Q: What is the target, and where does the binder sit?

A: It is HU-beta from Pseudomonadota, a DNA-binding protein that helps compact the bacterial chromosome. The site spans its N-terminal helices, a largely hydrophobic sheet face and its C-terminal helix. All structures and outcomes here are computed predictions for the interface, not measurements.

Q: The target sequence is: MTTKAELVIEIAAHSGESKATVERVLASFVDAVTKSVARGDEAGLPGLGAFSRSLRDGRTGRNPRTGEQVEIAPRWTPRFRAAKALRDAMPAPTKAKSK

The starting 66-residue, two-helix minibinder is: SMEELQDMFIGAFGNYINIKREFERDGLKNPELYEKYAKMFDKAAKDMEDVLEELLEEKEREAAAS

A model of the two together, with the target as the first chain:
């Protein structure tokens, strides 16, 4: 697992910029992604992928403790989509493959 | 906090980058590993999505408090 500090060190070394500058840029990137997704826009980087939002449908569930039926409202949820080149290199997962 | 969530997101994004590098270096030439990498990418995507969801919720809380 990579921490923020590890990524900052790597980028600073590669770019020749200070760690403080890299930290500010990364924080600004996260803020820009967050704001874009909040307004329904897609935000990402070519070659890595993109963040967007999708509607998670409402459904009826059950409280596992009580068995009581619970309504779950639709809501927007964030989604990440890996770059097409990466997705095309790997087999698509299959949901119904268990037997 | 917003800062903590942003740090978590940056870390999750860095982890995705590392998995991508490993796959490109070693995984592409080893089809027997494709399912393993697909699962690792799915988990990395889920981790980033979960933190972004928390970032969106925190942004809403800050807007409501102002």
């Amino acid at each position: 697992m990579t921490t923020k500090a590890e990524l900052v060190i790597e980028i600073a070394a590669h770019s020749g910029e200070s760690k403080a500058t890299v930290e500010r840029v990364l924080a600004s990137f996260v803020d820009a992604v967050t704001k874009s997704v909040a307004r329904g826009d897609e935000a990402g980087l070519p070659g890595l992928g993109a963040f967007s939002r999708s509607l998670r449908d409402g459904r009826t569930g059950r409280n596992p403790r009580t068995g009581e039926q619970v309504e779950i409202a639709p809501r927007w949820t964030p989604r990440f989509r890996a770059a097409k080149a990466l997705r095309d290199a790997m087999p698509a997962p299959t949901k119904a493959k268990s037997k | 906090s917003m800062e903590e969530l942003q740090d978590m997101f940056i870390g999750a994004f860095g982890n995705y980058i590392n998995i991508k590098r490993e796959f490109e270096r070693d995984g592409l030439k080893n089809p027997e590993l494709y399912e393993k990498y697909a699962k690792m990418f799915d988990k990395a995507a889920k981790d980033m999505e979960d933190v972004l969801e928390e970032l969106l919720e925190e942004k809403e809380r800050e807007a409501a408090a102002s």

The first design is G14→S + L52→W. Binder G14 grazes target T2 and L7, while L52 rests against target T34, V37, F51 and P78. What happens?

A: The modelled interface deteriorates sharply, with no reliable placement of the binder. Tryptophan may be too bulky between helix and sheet, though its effect is not isolated. The start remains the running best.

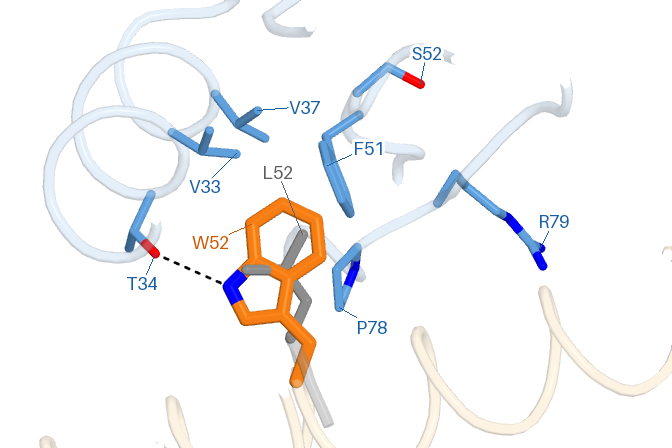
L52→W near target T34, V37, F51 and P78, with the old side chain gray, the new orange and target residues blue. These views use one predicted model apiece and draw its polar contacts as dashes; the text follows the consensus of the predictions, so the two can differ.

Q: What about G14→A + N18→S + E24→F + K59→Q? G14 skims target T2 and L7, N18 hydrogen-bonds to target T2, E24 has no steady partner, and K59 meets target T34 and K35.

A: The modelled interface improves, making this the running best. A14 packs against target T2 and L7, S18 keeps the hydrogen bond, F24 reaches target L86 and A89, and Q59 retains target T34. Added nonpolar packing plausibly helps.

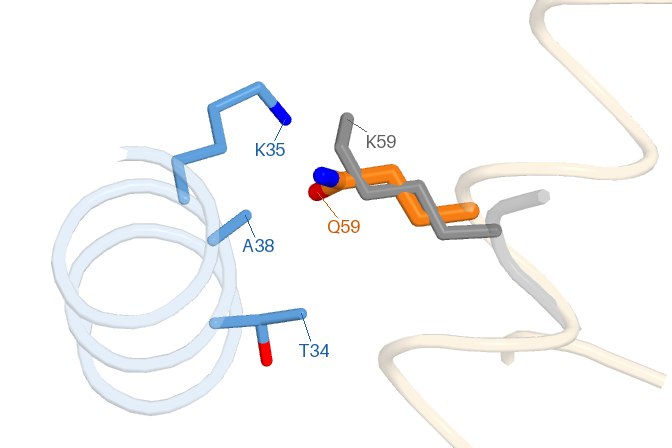
K59→Q beside target T34, K35 and A38.

Q: From there, F13→I + A14→K + S18→T + F24→E? F13 touches target F29, L45 and L48; the others make the contacts just described.

A: The modelled interface holds about level, so the running best stays. I13 meets target L48 and F51, and K14 forms a salt bridge with target E10, while T18 and E24 lack steady partners. Gains and losses may cancel.

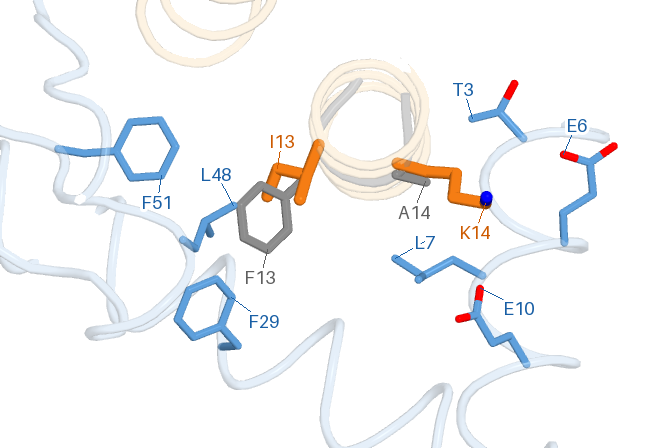
A14→K + F13→I with target E10, F29, L48 and F51.

Q: And I10→W + R21→K + F23→M + L55→Y? I10 contacts target K4, L26 and V30, and R21 pairs with target E10. F23 covers target L86, A89 and M90; L55 brushes target V30 and T34.

A: A large deterioration follows, and no dependable complex emerges. Crowding by W10 is one possible cause.

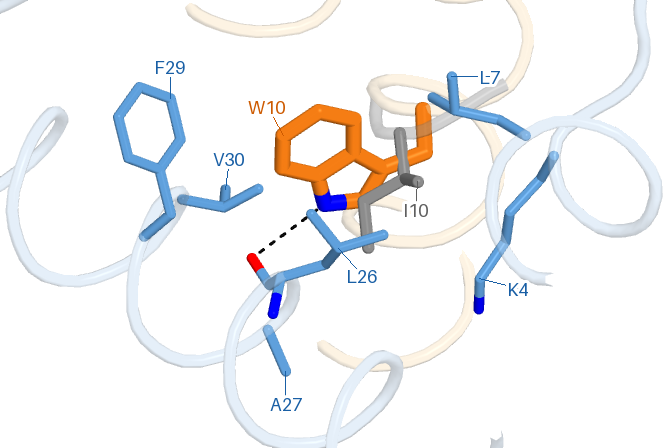
I10→W among target K4, L7, L26 and V30.

Q: How does F13→L + L56→I fare? F13 lies against target F29, L45 and L48, and L56 against target T34, V37, A38 and P78.

A: It improves the modelled interface, and both mutations join the running best. L13 keeps target L48, I56 keeps target V37 and A38, and binder Y16 loses its hydrogen bond to the backbone of target L48. These sparser contacts do not explain the gain.

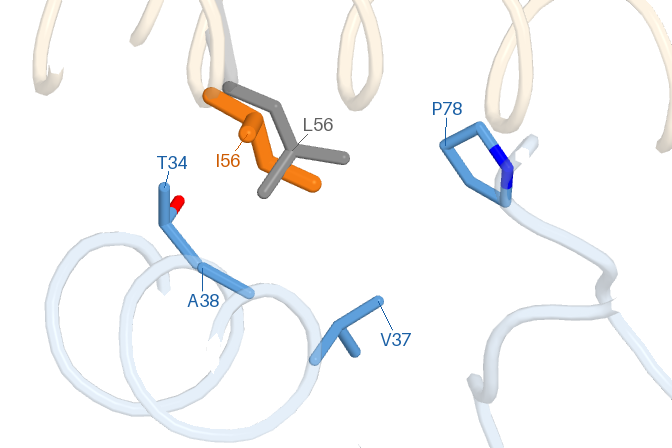
L56→I beside target T34, V37, A38 and P78.

Q: What of I10→L + G11→P + F24→L + E57→D? I10 touches target K4, L26 and V30, and F24 target L86 and A89. G11 grazes target T2 and K4, and E57 target R75.

A: The modelled interface deteriorates. L10 keeps the same partners and P11 meets target K4, but L24 loses target A89 and D57 has no steady contact. Proline, lacking a backbone NH, may also disturb the first helix.

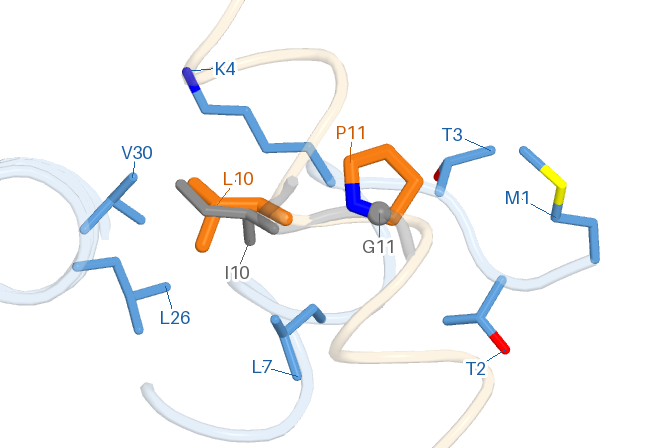
I10→L + G11→P near target K4, L26 and V30.

Q: And I10→F + F24→Y + A38→I + L52→I? I10 and F24 sit as before, binder A38 brushes target M90, and L52 nestles among target V33, T34, V37, F51 and P78.

A: Here the modelled interface deteriorates greatly. F10 trades target V30 for L7 and V8, and I38 reaches target M90 and P93. Y24 loses target A89, and I52 loses target V33 and T34. Side-chain shape may matter as much as hydrophobicity.

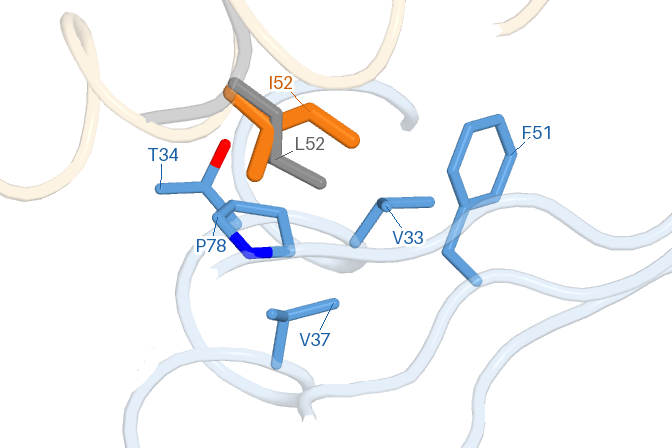
L52→I among target V33, T34, V37, F51 and P78.

Q: What about A14→M + F23→Y + Y34→E + L52→Q? A14 touches target T2, T3 and L7, F23 target L86, A89 and M90, and Y34 target P91. L52 occupies its pocket.

A: The deterioration is severe, leaving the binder's position uncertain. Polar groups on nonpolar patches may shed water without gaining compensating hydrogen bonds.

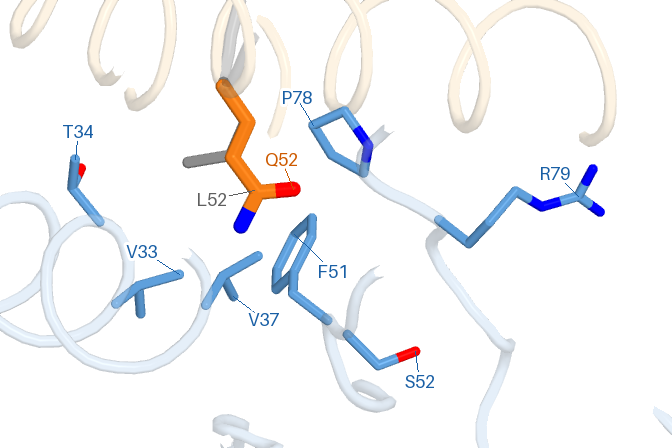
L52→Q laid onto the running best's pose, near target V37, F51 and P78.

Q: And D7→W + A45→I? D7 forms a salt bridge with target K4; A45 only just reaches target F80.

A: The modelled interface is essentially unchanged, and neither is kept. W7 lies against target K4, V8 and E23, and I45 against target F80. That packing may be offset by losing the salt bridge and binder N15's backbone hydrogen bond with target T2.

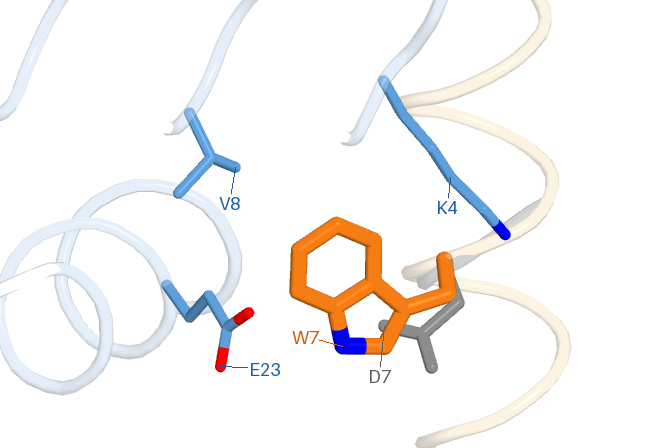
D7→W beside target K4, V8 and E23.

Q: What comes of F24→M + Y34→L + Y37→F + E53→D? F24 covers target L86 and A89, Y34 meets target P91, and Y37 skims target M90. E53 pairs with target R75 and touches target P78.

A: The modelled interface deteriorates drastically, without a trustworthy arrangement. Lost aromatic packing or aspartate's shorter reach could contribute.

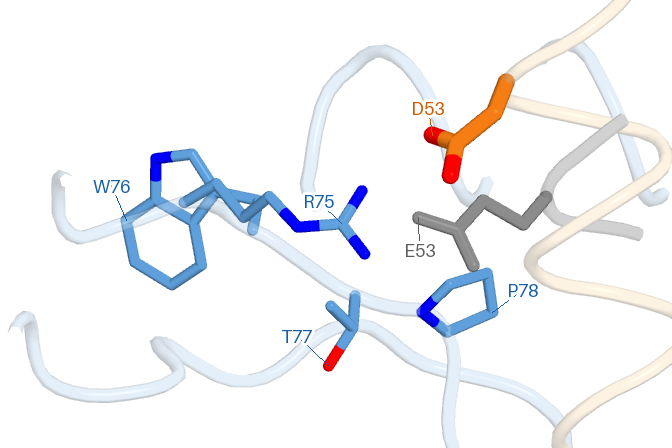
E53→D laid onto the running best's pose, near target R75 and P78.

Q: How about A14→K + S18→I + F24→E + Q59→L? A14 and S18 sit by the target's N-terminus, F24 covers target L86 and A89, and Q59 grazes target T34, K35 and A38.

A: This modelled interface deteriorates. K14 touches target T3 and L7 with no salt bridge, and L59 meets target K35. I18 and E24 lack steady partners, and the hydrogen bonds to target T2 disappear, probably without enough compensation.

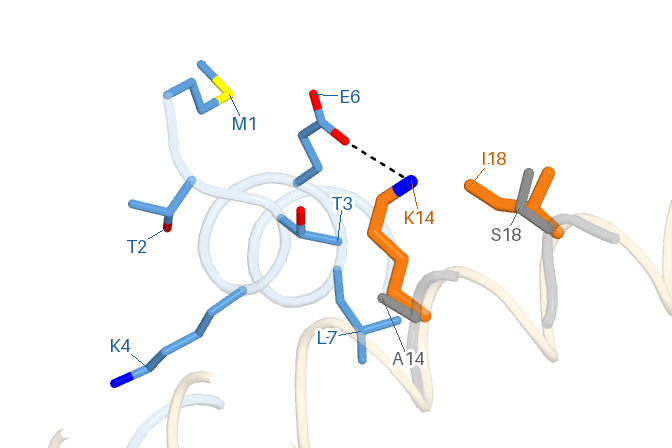
A14→K + S18→I near target T2, T3 and L7.

Q: And N15→G + M48→N? N15 touches target M1 and bonds backbone to backbone with target T2; M48 rests on target F51 and F80.

A: The modelled interface deteriorates steeply, and the binder cannot be placed reliably. Glycine may loosen the helix, while short, polar asparagine probably suits the aromatic patch poorly.

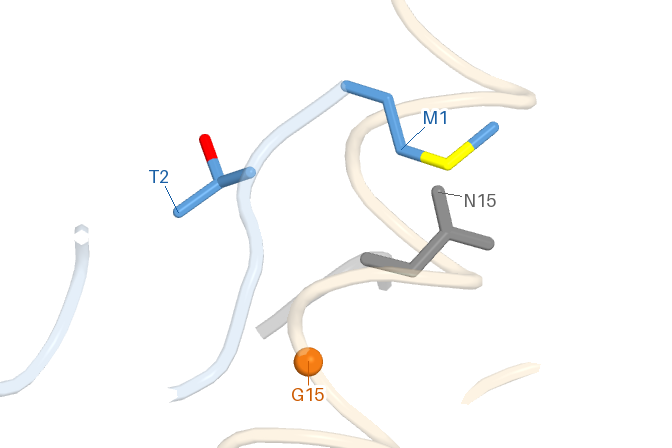
N15→G laid onto the running best's pose, beside target M1 and T2.

Q: What about E22→L + E35→R? Neither glutamate steadily contacts the target.

A: The modelled interface deteriorates. Neither replacement finds a partner, and binder Y34 gains target M90, so the contacts offer no explanation.

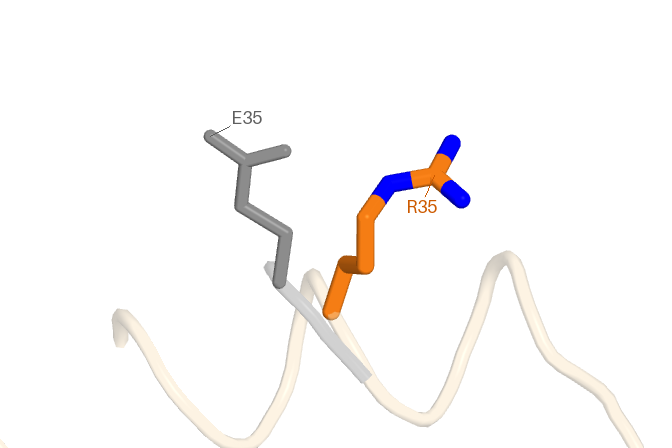
E35→R, with no target residue close enough to draw.

Q: And Y34→I + E49→Y? Y34 touches target P91. E49 lies along target P78, R79 and F80, forming a salt bridge with R79 and a hydrogen bond to F80's backbone.

A: The result is a deterioration. I34 merely brushes target M90, while Y49 retains target P78 and R79 but neither polar interaction. The carboxylate probably suits this strand, though either mutation could be responsible.

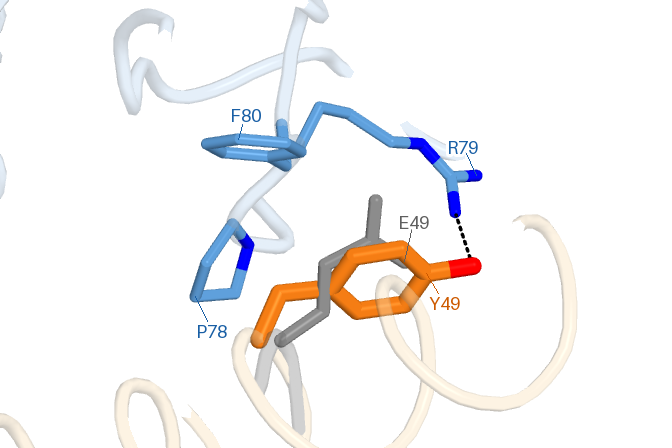
E49→Y beside target P78, R79 and F80.

Q: How does F24→L + L55→V do? F24 covers target L86 and A89; L55 skims target V30 and T34.

A: The modelled interface deteriorates. V55 settles against target T34, but L24 has no steady contact, suggesting that leucine lacks the ring's reach.

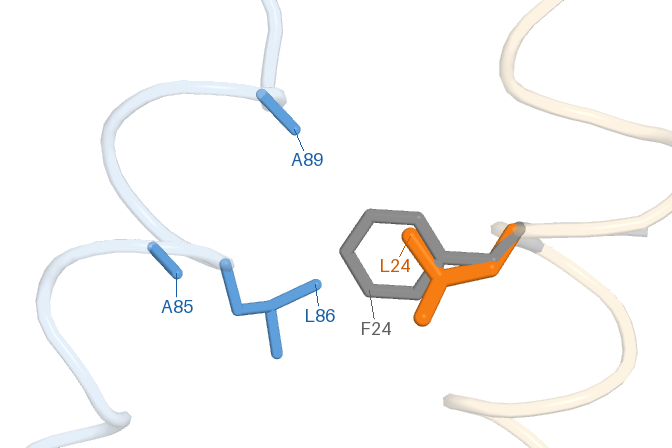
F24→L near target A85, L86 and A89.

Q: What of F41→L + Q59→E? F41 touches target L86 and M90; Q59 grazes target T34, K35 and A38.

A: Little changes in the modelled interface, and the running best stands. L41 keeps the same partners. E59 forms a salt bridge with target K35, perhaps offset by repulsion from target D31.

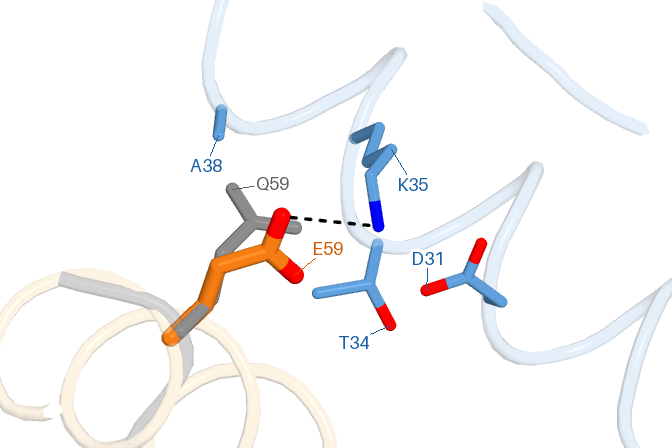
Q59→E near target D31, T34, K35 and A38.

Q: And A14→L + M48→D + L52→F + Q59→K? A14 meets target T2, T3 and L7, M48 and L52 flank target F51, and Q59 makes only glancing contact.

A: The modelled interface deteriorates heavily, yielding no credible complex. Burying a charge at binder position 48 or crowding position 52 could explain it.

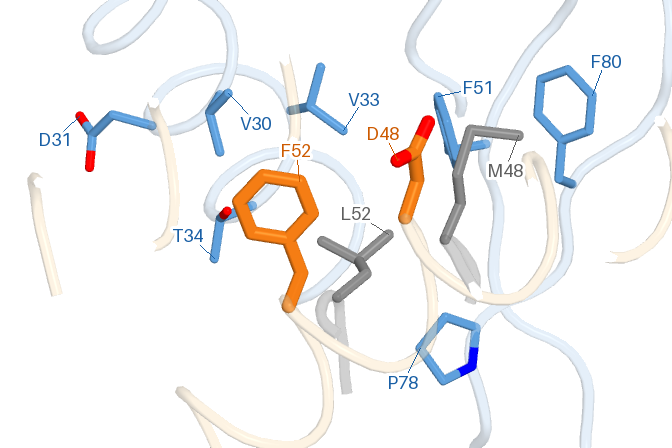
L52→F + M48→D laid onto the running best's pose, near target T34, F51, P78 and F80.

Q: What about L52→M + Q59→K? L52 contacts target V33, T34, V37, F51 and P78; Q59 brushes target T34, K35 and A38.

A: With these, the modelled interface deteriorates. K59 forms a salt bridge with target D31 and touches target K35, but M52 loses target V37 and F51. Leucine's branched tip may fill the pocket better.

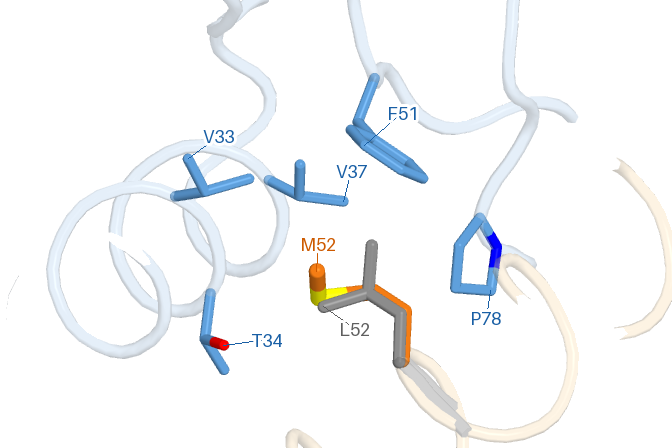
L52→M among target V33, T34, V37, F51 and P78.

Q: Which design is best overall?

A: The one carrying F13→L + G14→A + N18→S + E24→F + L56→I + K59→Q, whose modelled interface is confident and improves on the start: SMEELQDMFIGALANYISIKREFFRDGLKNPELYEKYAKMFDKAAKDMEDVLEELIEEQEREAAAS

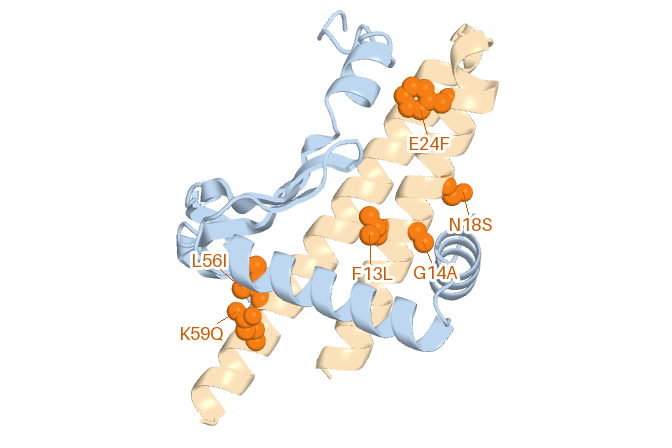
The whole final complex, target pale blue and binder pale orange, with side chains that differ from the start as orange spheres.

Q: What does this target want from a binder?

A: The predictions favor closely fitted hydrophobic side chains: binder I10 against target L26 and V30, L13 against target L48, M48 against target F51 and F80, and I56 against target V37 and A38. Leucine looks preferred at binder position 52, since every design replacing it deteriorates. Binder F23 and F24 cover target L86 and A89, although one design loses F24 and holds level.

Around this core, they favor small residues at binder positions 14 and 18, hydrogen bonds to target T2, and complementary charges: binder D7, R21, E49 and E53 facing target K4, E10, R79 and R75, respectively. They disfavor designs with large aromatics at binder positions 10 or 52, polar residues at 48 or 52, or new proline or glycine in the first helix. Because the mutations come in groups, each positional preference is an inference, and extra contacts alone do not ensure stronger predicted binding.